# Side-chain swaps in a nanobody against a Paenibacillus DUF2313 protein

The nanobody covers a surface of loops and helices on a DUF2313 domain-containing protein from Paenibacillus. Aromatic rings and prolines lie beside an accessible stretch of backbone, with charged side chains nearby.

Target sequence: MSRKVTVPQLYALQLERIAANGLAADDIVAMLRRGSEAELAEKIDPEVKWDRLLGFAKDNWQAVETAVREGYRFPFITIGGIKNLLAIKFGKREGTDYRFQGDRIEELSLSSAEYNLLRSMIPLYWRFFSGDVVEQAERIRISIALQPQEELAVIVE

Starting nanobody: EVQLVESGGGLVQPGGSLTLSCAASGSISSAIGMAWYRQAPGKKRELVAEIAFDASTYYMDSVKGRFTISRDNAKNSVYLQMNSLRAEDTAVYYCAAGHLISDDSEYEHWGQGTLVTVSS

The predicted pose of the binder on its target:
Amino acid sequence: MSRKVTVPQLYALQLERIAANGLAADDIVAMLRRGSEAELAEKIDPEVKWDRLLGFAKDNWQAVETAVREGYRFPFITIGGIKNLLAIKFGKREGTDYRFQGDRIEELSLSSAEYNLLRSMIPLYWRFFSGDVVEQAERIRISIALQPQEELAVIVE
Amino acid sequence: EVQLVESGGGLVQPGGSLTLSCAASGSISSAIGMAWYRQAPGKKRELVAEIAFDASTYYMDSVKGRFTISRDNAKNSVYLQMNSLRAEDTAVYYCAAGHLISDDSEYEHWGQGTLVTVSS
Repeated sequence: MSRKVTVPQLYALQLERIAANGLAADDIVAMLRRGSEAELAEKIDPEVKWDRLLGFAKDNWQAVETAVREGYRFPFITIGGIKNLLAIKFGKREGTDYRFQGDRIEELSLSSAEYNLLRSMIPLYWRFFSGDVVEQAERIRISIALQPQEELAVIVE
Repeated sequence: EVQLVESGGGLVQPGGSLTLSCAASGSISSAIGMAWYRQAPGKKRELVAEIAFDASTYYMDSVKGRFTISRDNAKNSVYLQMNSLRAEDTAVYYCAAGHLISDDSEYEHWGQGTLVTVSS
């Protein structure tokens, strides 16, 4: 089992925007290696400031190529980052595919493959849990929230 | 309102060391991720290191093994120990912080910056 590289959430979500256009890993890698803001604006999204991802990729090329080809995990991610990841990579939308309660995601329905991938990407301080046995076949219904309050209380002092 | 104040910047010779500090003050209601960014003259601001409230860390490749990020949760402070400094580490260093239950995917709070100059 290979160890996943880490990618900070800003750059990871920009990578996911590229990947969401159905490009093969080789095409994504080639596009990033060319390093053209204009190409990414034209082919992917003109509203994204691609210089941020491209600057990161220049300084961390091996990590970026590995992330594109083999996957990655987040060293840090906010609940907003998780919502964006769900929308961009998994096609899961608030209100349609899950409920959002300010500090947690609830009733998120995932296939087993989607669950395994998401769990592998998200830091363990985000607890994944289920309140009910999921009527199967291959669907898992989960909630996502921060780990219990005692760890958080140390910070709030 | 969270406010971040950096300190510890200065002039240092190549191979030298500095410790940057950043203290967070104000109303803090949830777990915080904290980070150091830097911006060299003529360059874009870049992420140097991140630390989560559970001490999980990330480092950019060029600083791994030389820089160490750490935090003191009792003081709501983050530190960057910078060793084996090189000329290319010259930059304004910024502290950033974000709450884990933030609806944003970017850091919400930024300090004013502290200048590090590595020069012989």

The structures are computed rather than measured, so every effect on binding is a prediction too. Numbering runs sequentially along each chain and follows no antibody scheme. Each round makes swaps in the binder and compares the result with the parent, the best design so far.

## Round 1

What do Tyr58Phe in CDR2 and His99Ser in CDR3 do together?

Prediction: The pair scores far above the starting design and becomes the parent. Phe58 still rests against target Pro8 and Phe56 but gives up Pro75. Position 99 only grazes target Thr78, before and after. Shedding a hydroxyl may suit the nonpolar patch around position 58, though neither swap can be credited alone.

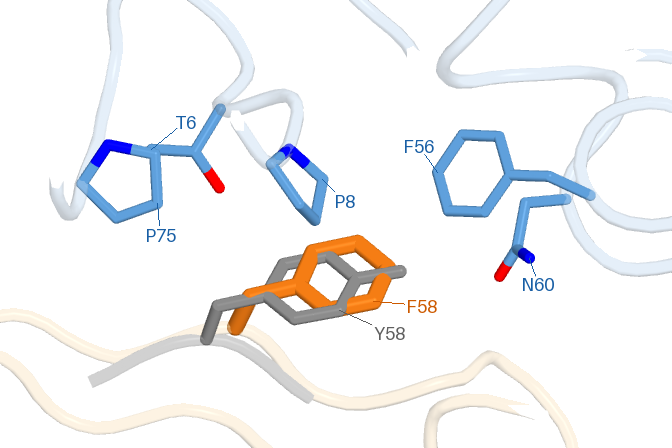
Tyr58Phe, with the old side chain gray, the new one orange, and target residues including Pro8, Phe56 and Pro75 blue. The close-ups each come from a single predicted structure, whose polar contacts are dashed; the description keeps to bonds found in a majority of the models.

## Round 2

How do Ala31Gly in CDR1 and Leu100Ile in CDR3 fare?

Prediction: They score about level with the parent, which stays. Neither residue at 31 makes a lasting target contact. Like leucine, Ile100 meets target Phe76, Tyr125, Trp126 and Leu146 and shares a backbone hydrogen bond with Ile79, so the isomers appear to do similar work.

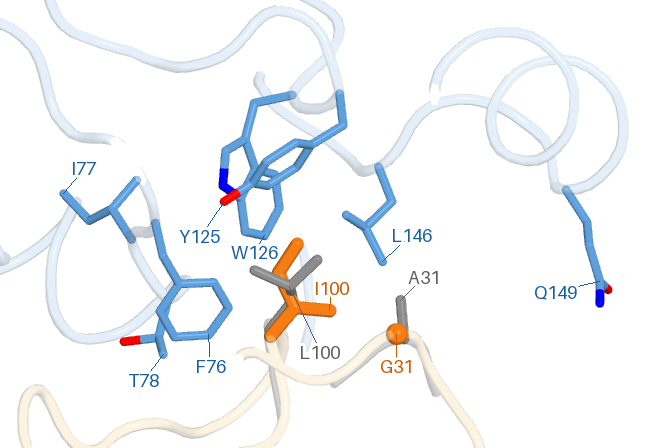
Leu100Ile and Ala31Gly, with target Phe76, Tyr125, Trp126 and Leu146.

## Round 3

What follows from Asp54Thr in CDR2?

Prediction: The design scores about the same, and the parent is unchanged. Threonine keeps aspartate's contact with target Tyr125 and adds Ile155. The negative charge at 54 seems dispensable, and the added contact brings no evident benefit.

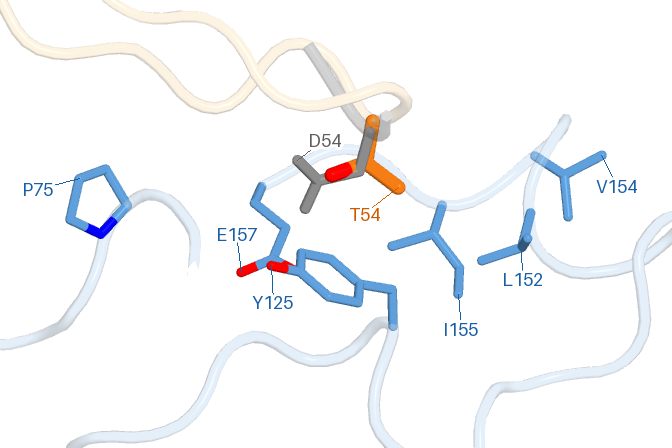
Asp54Thr, with target Tyr125 and Ile155.

## Round 4

What happens with Leu100Met and Glu106Gln, both in CDR3?

Prediction: This pair scores below the parent and is dropped. Met100 holds the backbone bond to target Ile79 but loses Trp126. Binder Glu106 forms a salt bridge with target Arg52 and leans on Leu10, whereas neutral glutamine only brushes target Gln9 and Arg52. The missing charge pair is a plausible cost, although methionine may contribute.

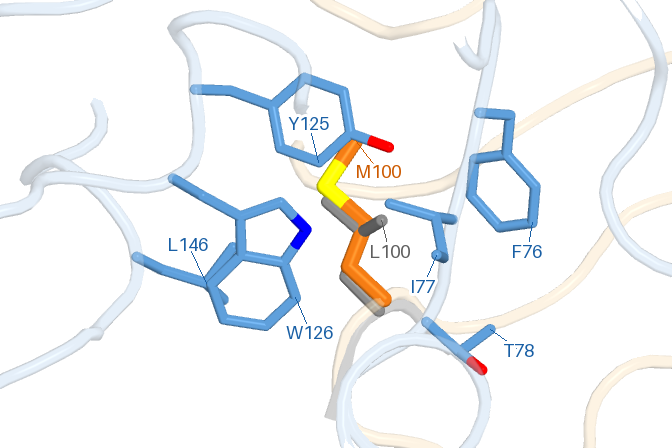
Leu100Met, with target Phe76, Tyr125, Trp126 and Leu146.

## Round 5

Where do Phe58Tyr in CDR2 and Ile101Tyr in CDR3 leave the design?

Prediction: It scores below the parent, so neither swap is kept. Tyr58 regains target Pro75, and Tyr101 adds target Leu146 to isoleucine's contact with target Asp103. These gains do not explain the decline. The restored hydroxyl at 58 may be unwelcome, consistent with round 1, but its effect is not isolated.

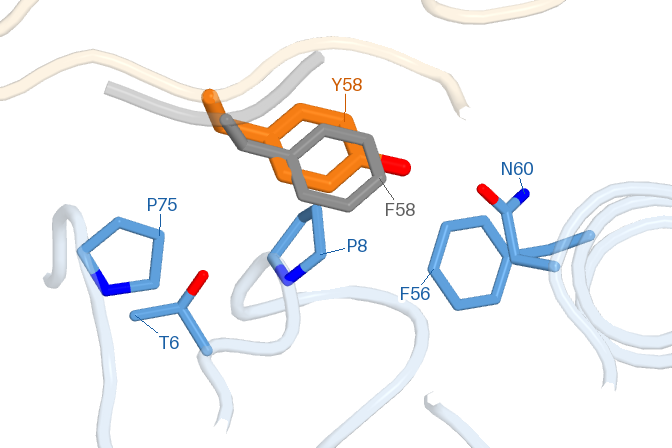
Phe58Tyr, with target Pro8, Phe56 and Pro75.

## Round 6

How does Phe53Leu in CDR2 compare?

Prediction: Leucine scores above the parent and is carried forward. Where phenylalanine touches only target Leu152, Leu53 also reaches Tyr125 and Val156. Nearby, binder Thr57 gains a backbone hydrogen bond to target Thr6. A smaller, branched side chain probably fits this hydrophobic patch more easily than a flat ring.

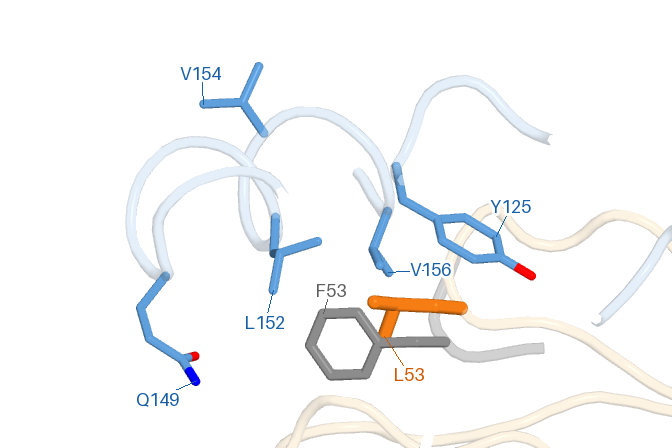
Phe53Leu, with target Tyr125, Leu152 and Val156.

## Round 7

What does Ser102Val do in CDR3?

Prediction: It scores below the parent, and serine stays. Ser102 lies against target Thr78 and bonds backbone to backbone with Gly80. Valine has a backbone hydrogen bond to Thr78 but loses the Gly80 link, and binder Ser105 loses its bond to target Gln9. A bulkier, nonpolar residue may sit poorly this close to the target's main chain.

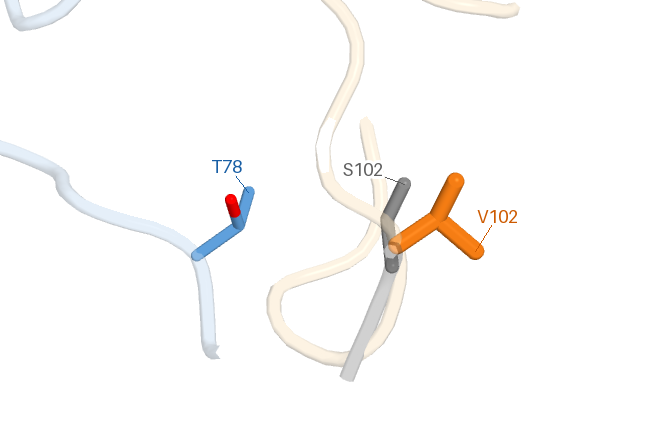
Ser102Val, with target Thr78.

## Round 8

What comes of Asp54Arg in CDR2 with Glu106Asp in CDR3?

Prediction: The combination scores below the parent and is set aside. Arg54 leaves target Tyr125 for Ala153 and Ile155, hydrogen bonding to the Ala153 backbone. Asp106 preserves the salt bridge with target Arg52, but the shorter side chain no longer meets Leu10. Either loss of packing could matter.

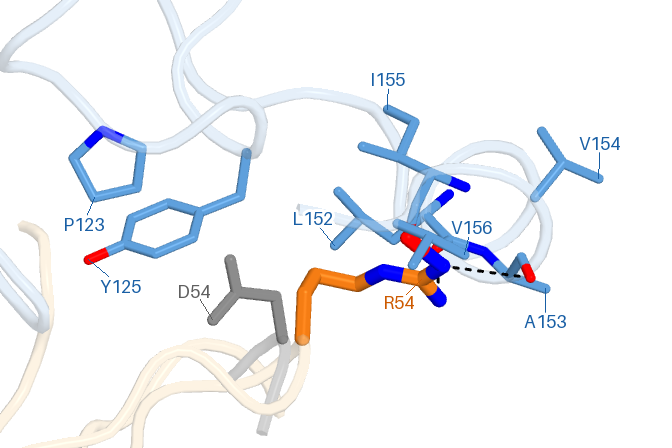
Asp54Arg, with target Tyr125, Ala153 and Ile155.

## Round 9

How does the design respond to Leu53Phe and Phe58Leu in CDR2?

Prediction: It scores far below the parent, which stands. In the parent, Leu53 meets target Tyr125, Leu152 and Val156, while Phe58 meets target Pro8 and Phe56. The variant cannot be placed reliably on the target, so its contacts are unknown. Undoing round 6 probably costs something, and removing the ring at 58 may add to that.

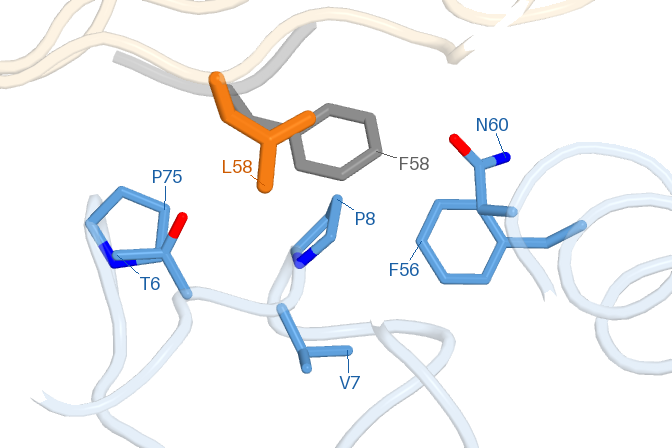
Phe58Leu, with target Pro8, Phe56 and Pro75.

## Round 10

What about Phe58Leu in CDR2 with Asp103Leu in CDR3?

Prediction: Together they score far below the parent and are discarded. Leu58 keeps target Pro8 but exchanges Phe56 for Thr6 and Val7. Binder position 103 trades a salt bridge with target Lys83 for nonpolar contact with target Phe100. The lost aromatic pairing, the lost charge pair or both could be responsible.

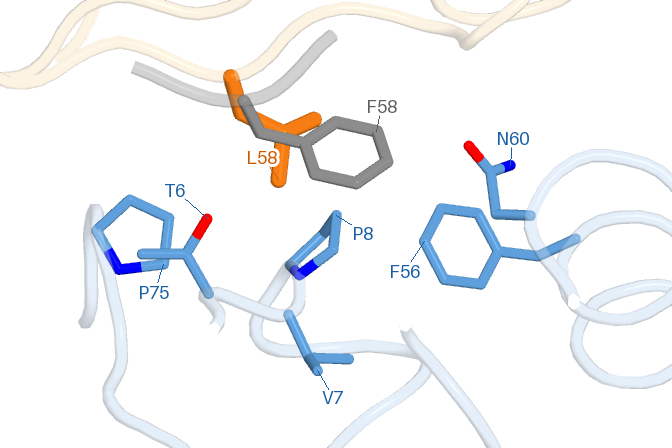
Phe58Leu, with target Thr6, Val7, Pro8 and Phe56.

## Round 11

What is the effect of Ser30Leu in CDR1 and Ser102Arg in CDR3?

Prediction: The variant scores far below the parent, so both serines remain. Leu30 lacks the hydroxyl for serine's hydrogen bond to target Gln149 and finds no stable partner. Arg102 retains target Thr78 and Gly80, yet binder Ser105 loses its bond to target Gln9, and binder Glu106 parts from target Leu10. The large side chain may unsettle CDR3, compounding the loss at 30.

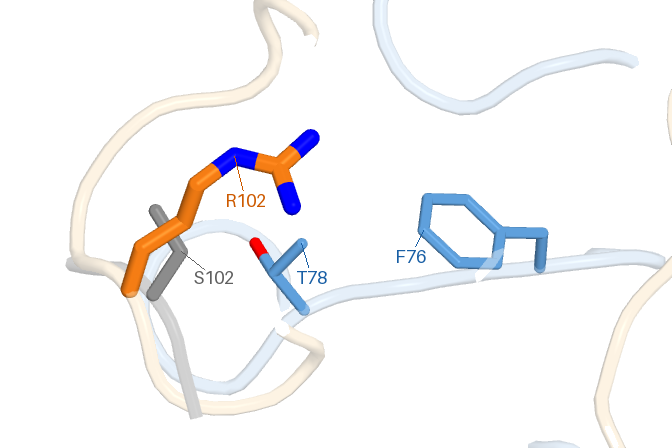
Ser102Arg, with target Phe76 and Thr78.

## Round 12

How does Gly33Glu in CDR1 fare?

Prediction: Glutamate scores far below the parent and is not kept. Glycine only skims target Phe76, while Glu33 presses against it. Meanwhile binder Ala52, Ser56 and Thr57 lose contacts with target Phe76, Pro75 and Thr6, respectively. A side chain here seems to crowd the ring and displace neighboring parts of the binder.

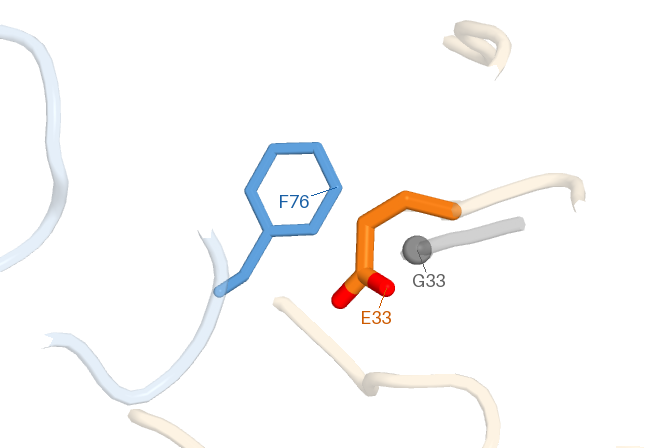
Gly33Glu, with target Phe76.

## Round 13

What do Gly33Ile in CDR1 and Ser102Met in CDR3 bring?

Prediction: They score far below the parent, which carries on. Ile33 sits against target Phe76, binder Leu100 loses that ring, and binder Ser56 and Thr57 lose the same contacts as in round 12. Met102 keeps serine's contacts with target Thr78 and Gly80, though it may share the blame. Similar disruption with charged and nonpolar residues at 33 points to size.

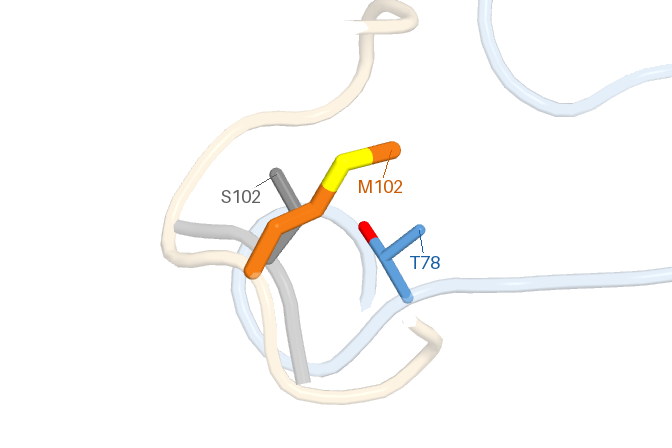
Ser102Met, with target Thr78.

## Round 14

What happens with Ala52Gly in CDR2 and Leu100Ala in CDR3?

Prediction: The pair scores above the parent and replaces it. Ala52 rests on target Phe76 and Tyr125, whereas glycine just brushes Pro75 and Phe76. Ala100 gives up target Phe76, Tyr125 and Trp126, keeping Leu146 and the backbone bond to Ile79. Binder Glu50 gains target Pro75. Smaller residues might let the surfaces settle together, but the contacts alone do not explain the gain, and neither swap is tested separately.

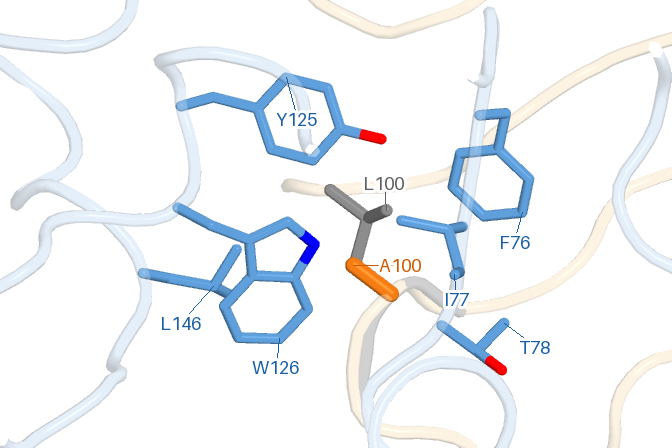
Leu100Ala, with target Phe76, Tyr125, Trp126 and Leu146.

## Round 15

What follows from Phe58Ile in CDR2?

Prediction: Isoleucine scores far below the parent, and phenylalanine stays. Ile58 still touches target Pro8 and Phe56, but binder Asp61 shifts its backbone bond from target Asn60 to Asp59. Binder Glu50 also loses target Pro75, and binder Ser102 its bond to target Thr78. This lone swap suggests that the patch needs a flat ring as well as hydrophobicity, in keeping with both Leu58 variants.

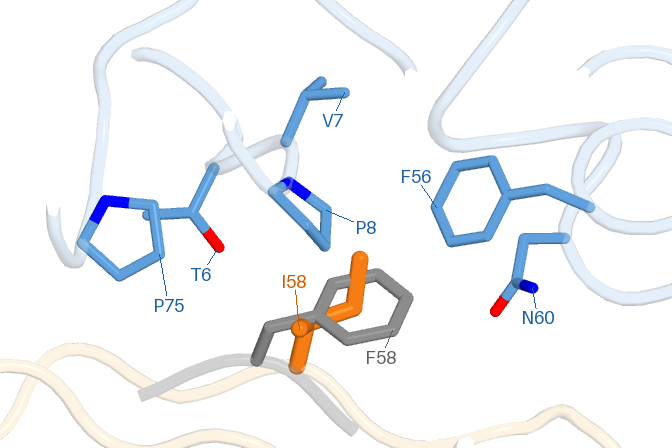
Phe58Ile, with target Pro8, Phe56 and Asn60.

## Which design is best overall?

The round 14 design scores far above the start, and its modeled interface is confident. It carries Ala52Gly, Phe53Leu, Tyr58Phe, His99Ser and Leu100Ala.

Final nanobody: EVQLVESGGGLVQPGGSLTLSCAASGSISSAIGMAWYRQAPGKKRELVAEIGLDASTFYMDSVKGRFTISRDNAKNSVYLQMNSLRAEDTAVYYCAAGSAISDDSEYEHWGQGTLVTVSS

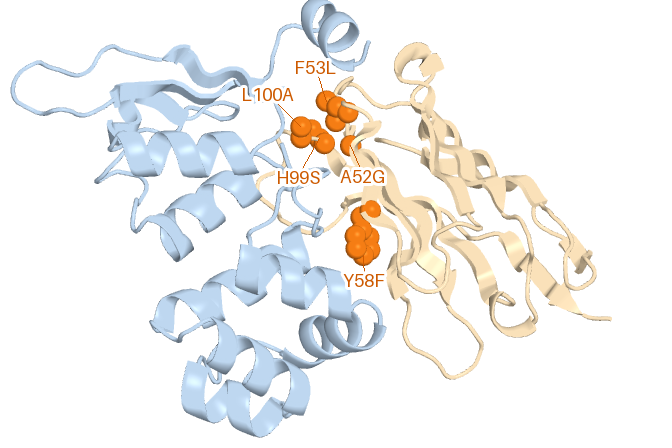
The whole final complex, with the target pale blue, the binder pale orange and side chains that differ from the start as orange spheres.

## What does this target want from a binder?

In CDR2, the predictions favor phenylalanine at 58 against target Pro8 and Phe56, and leucine at 53 against target Tyr125 and Leu152. Around target Phe76 they favor small binder residues: glycine at 33, and Gly52 together with Ala100.

CDR3 holds target Thr78, Ile79 and Gly80 through backbone hydrogen bonds, with serine preferred at binder position 102. Paired swaps give more tentative support to binder Glu106 facing target Arg52, binder Asp103 near target Lys83, and binder Ser30 facing target Gln149.

The changes to avoid are added bulk at 33 or 102, an aliphatic residue at 58, and probably the loss of those polar partners. Extra contacts alone do not ensure stronger predicted binding, especially when neighboring residues lose theirs.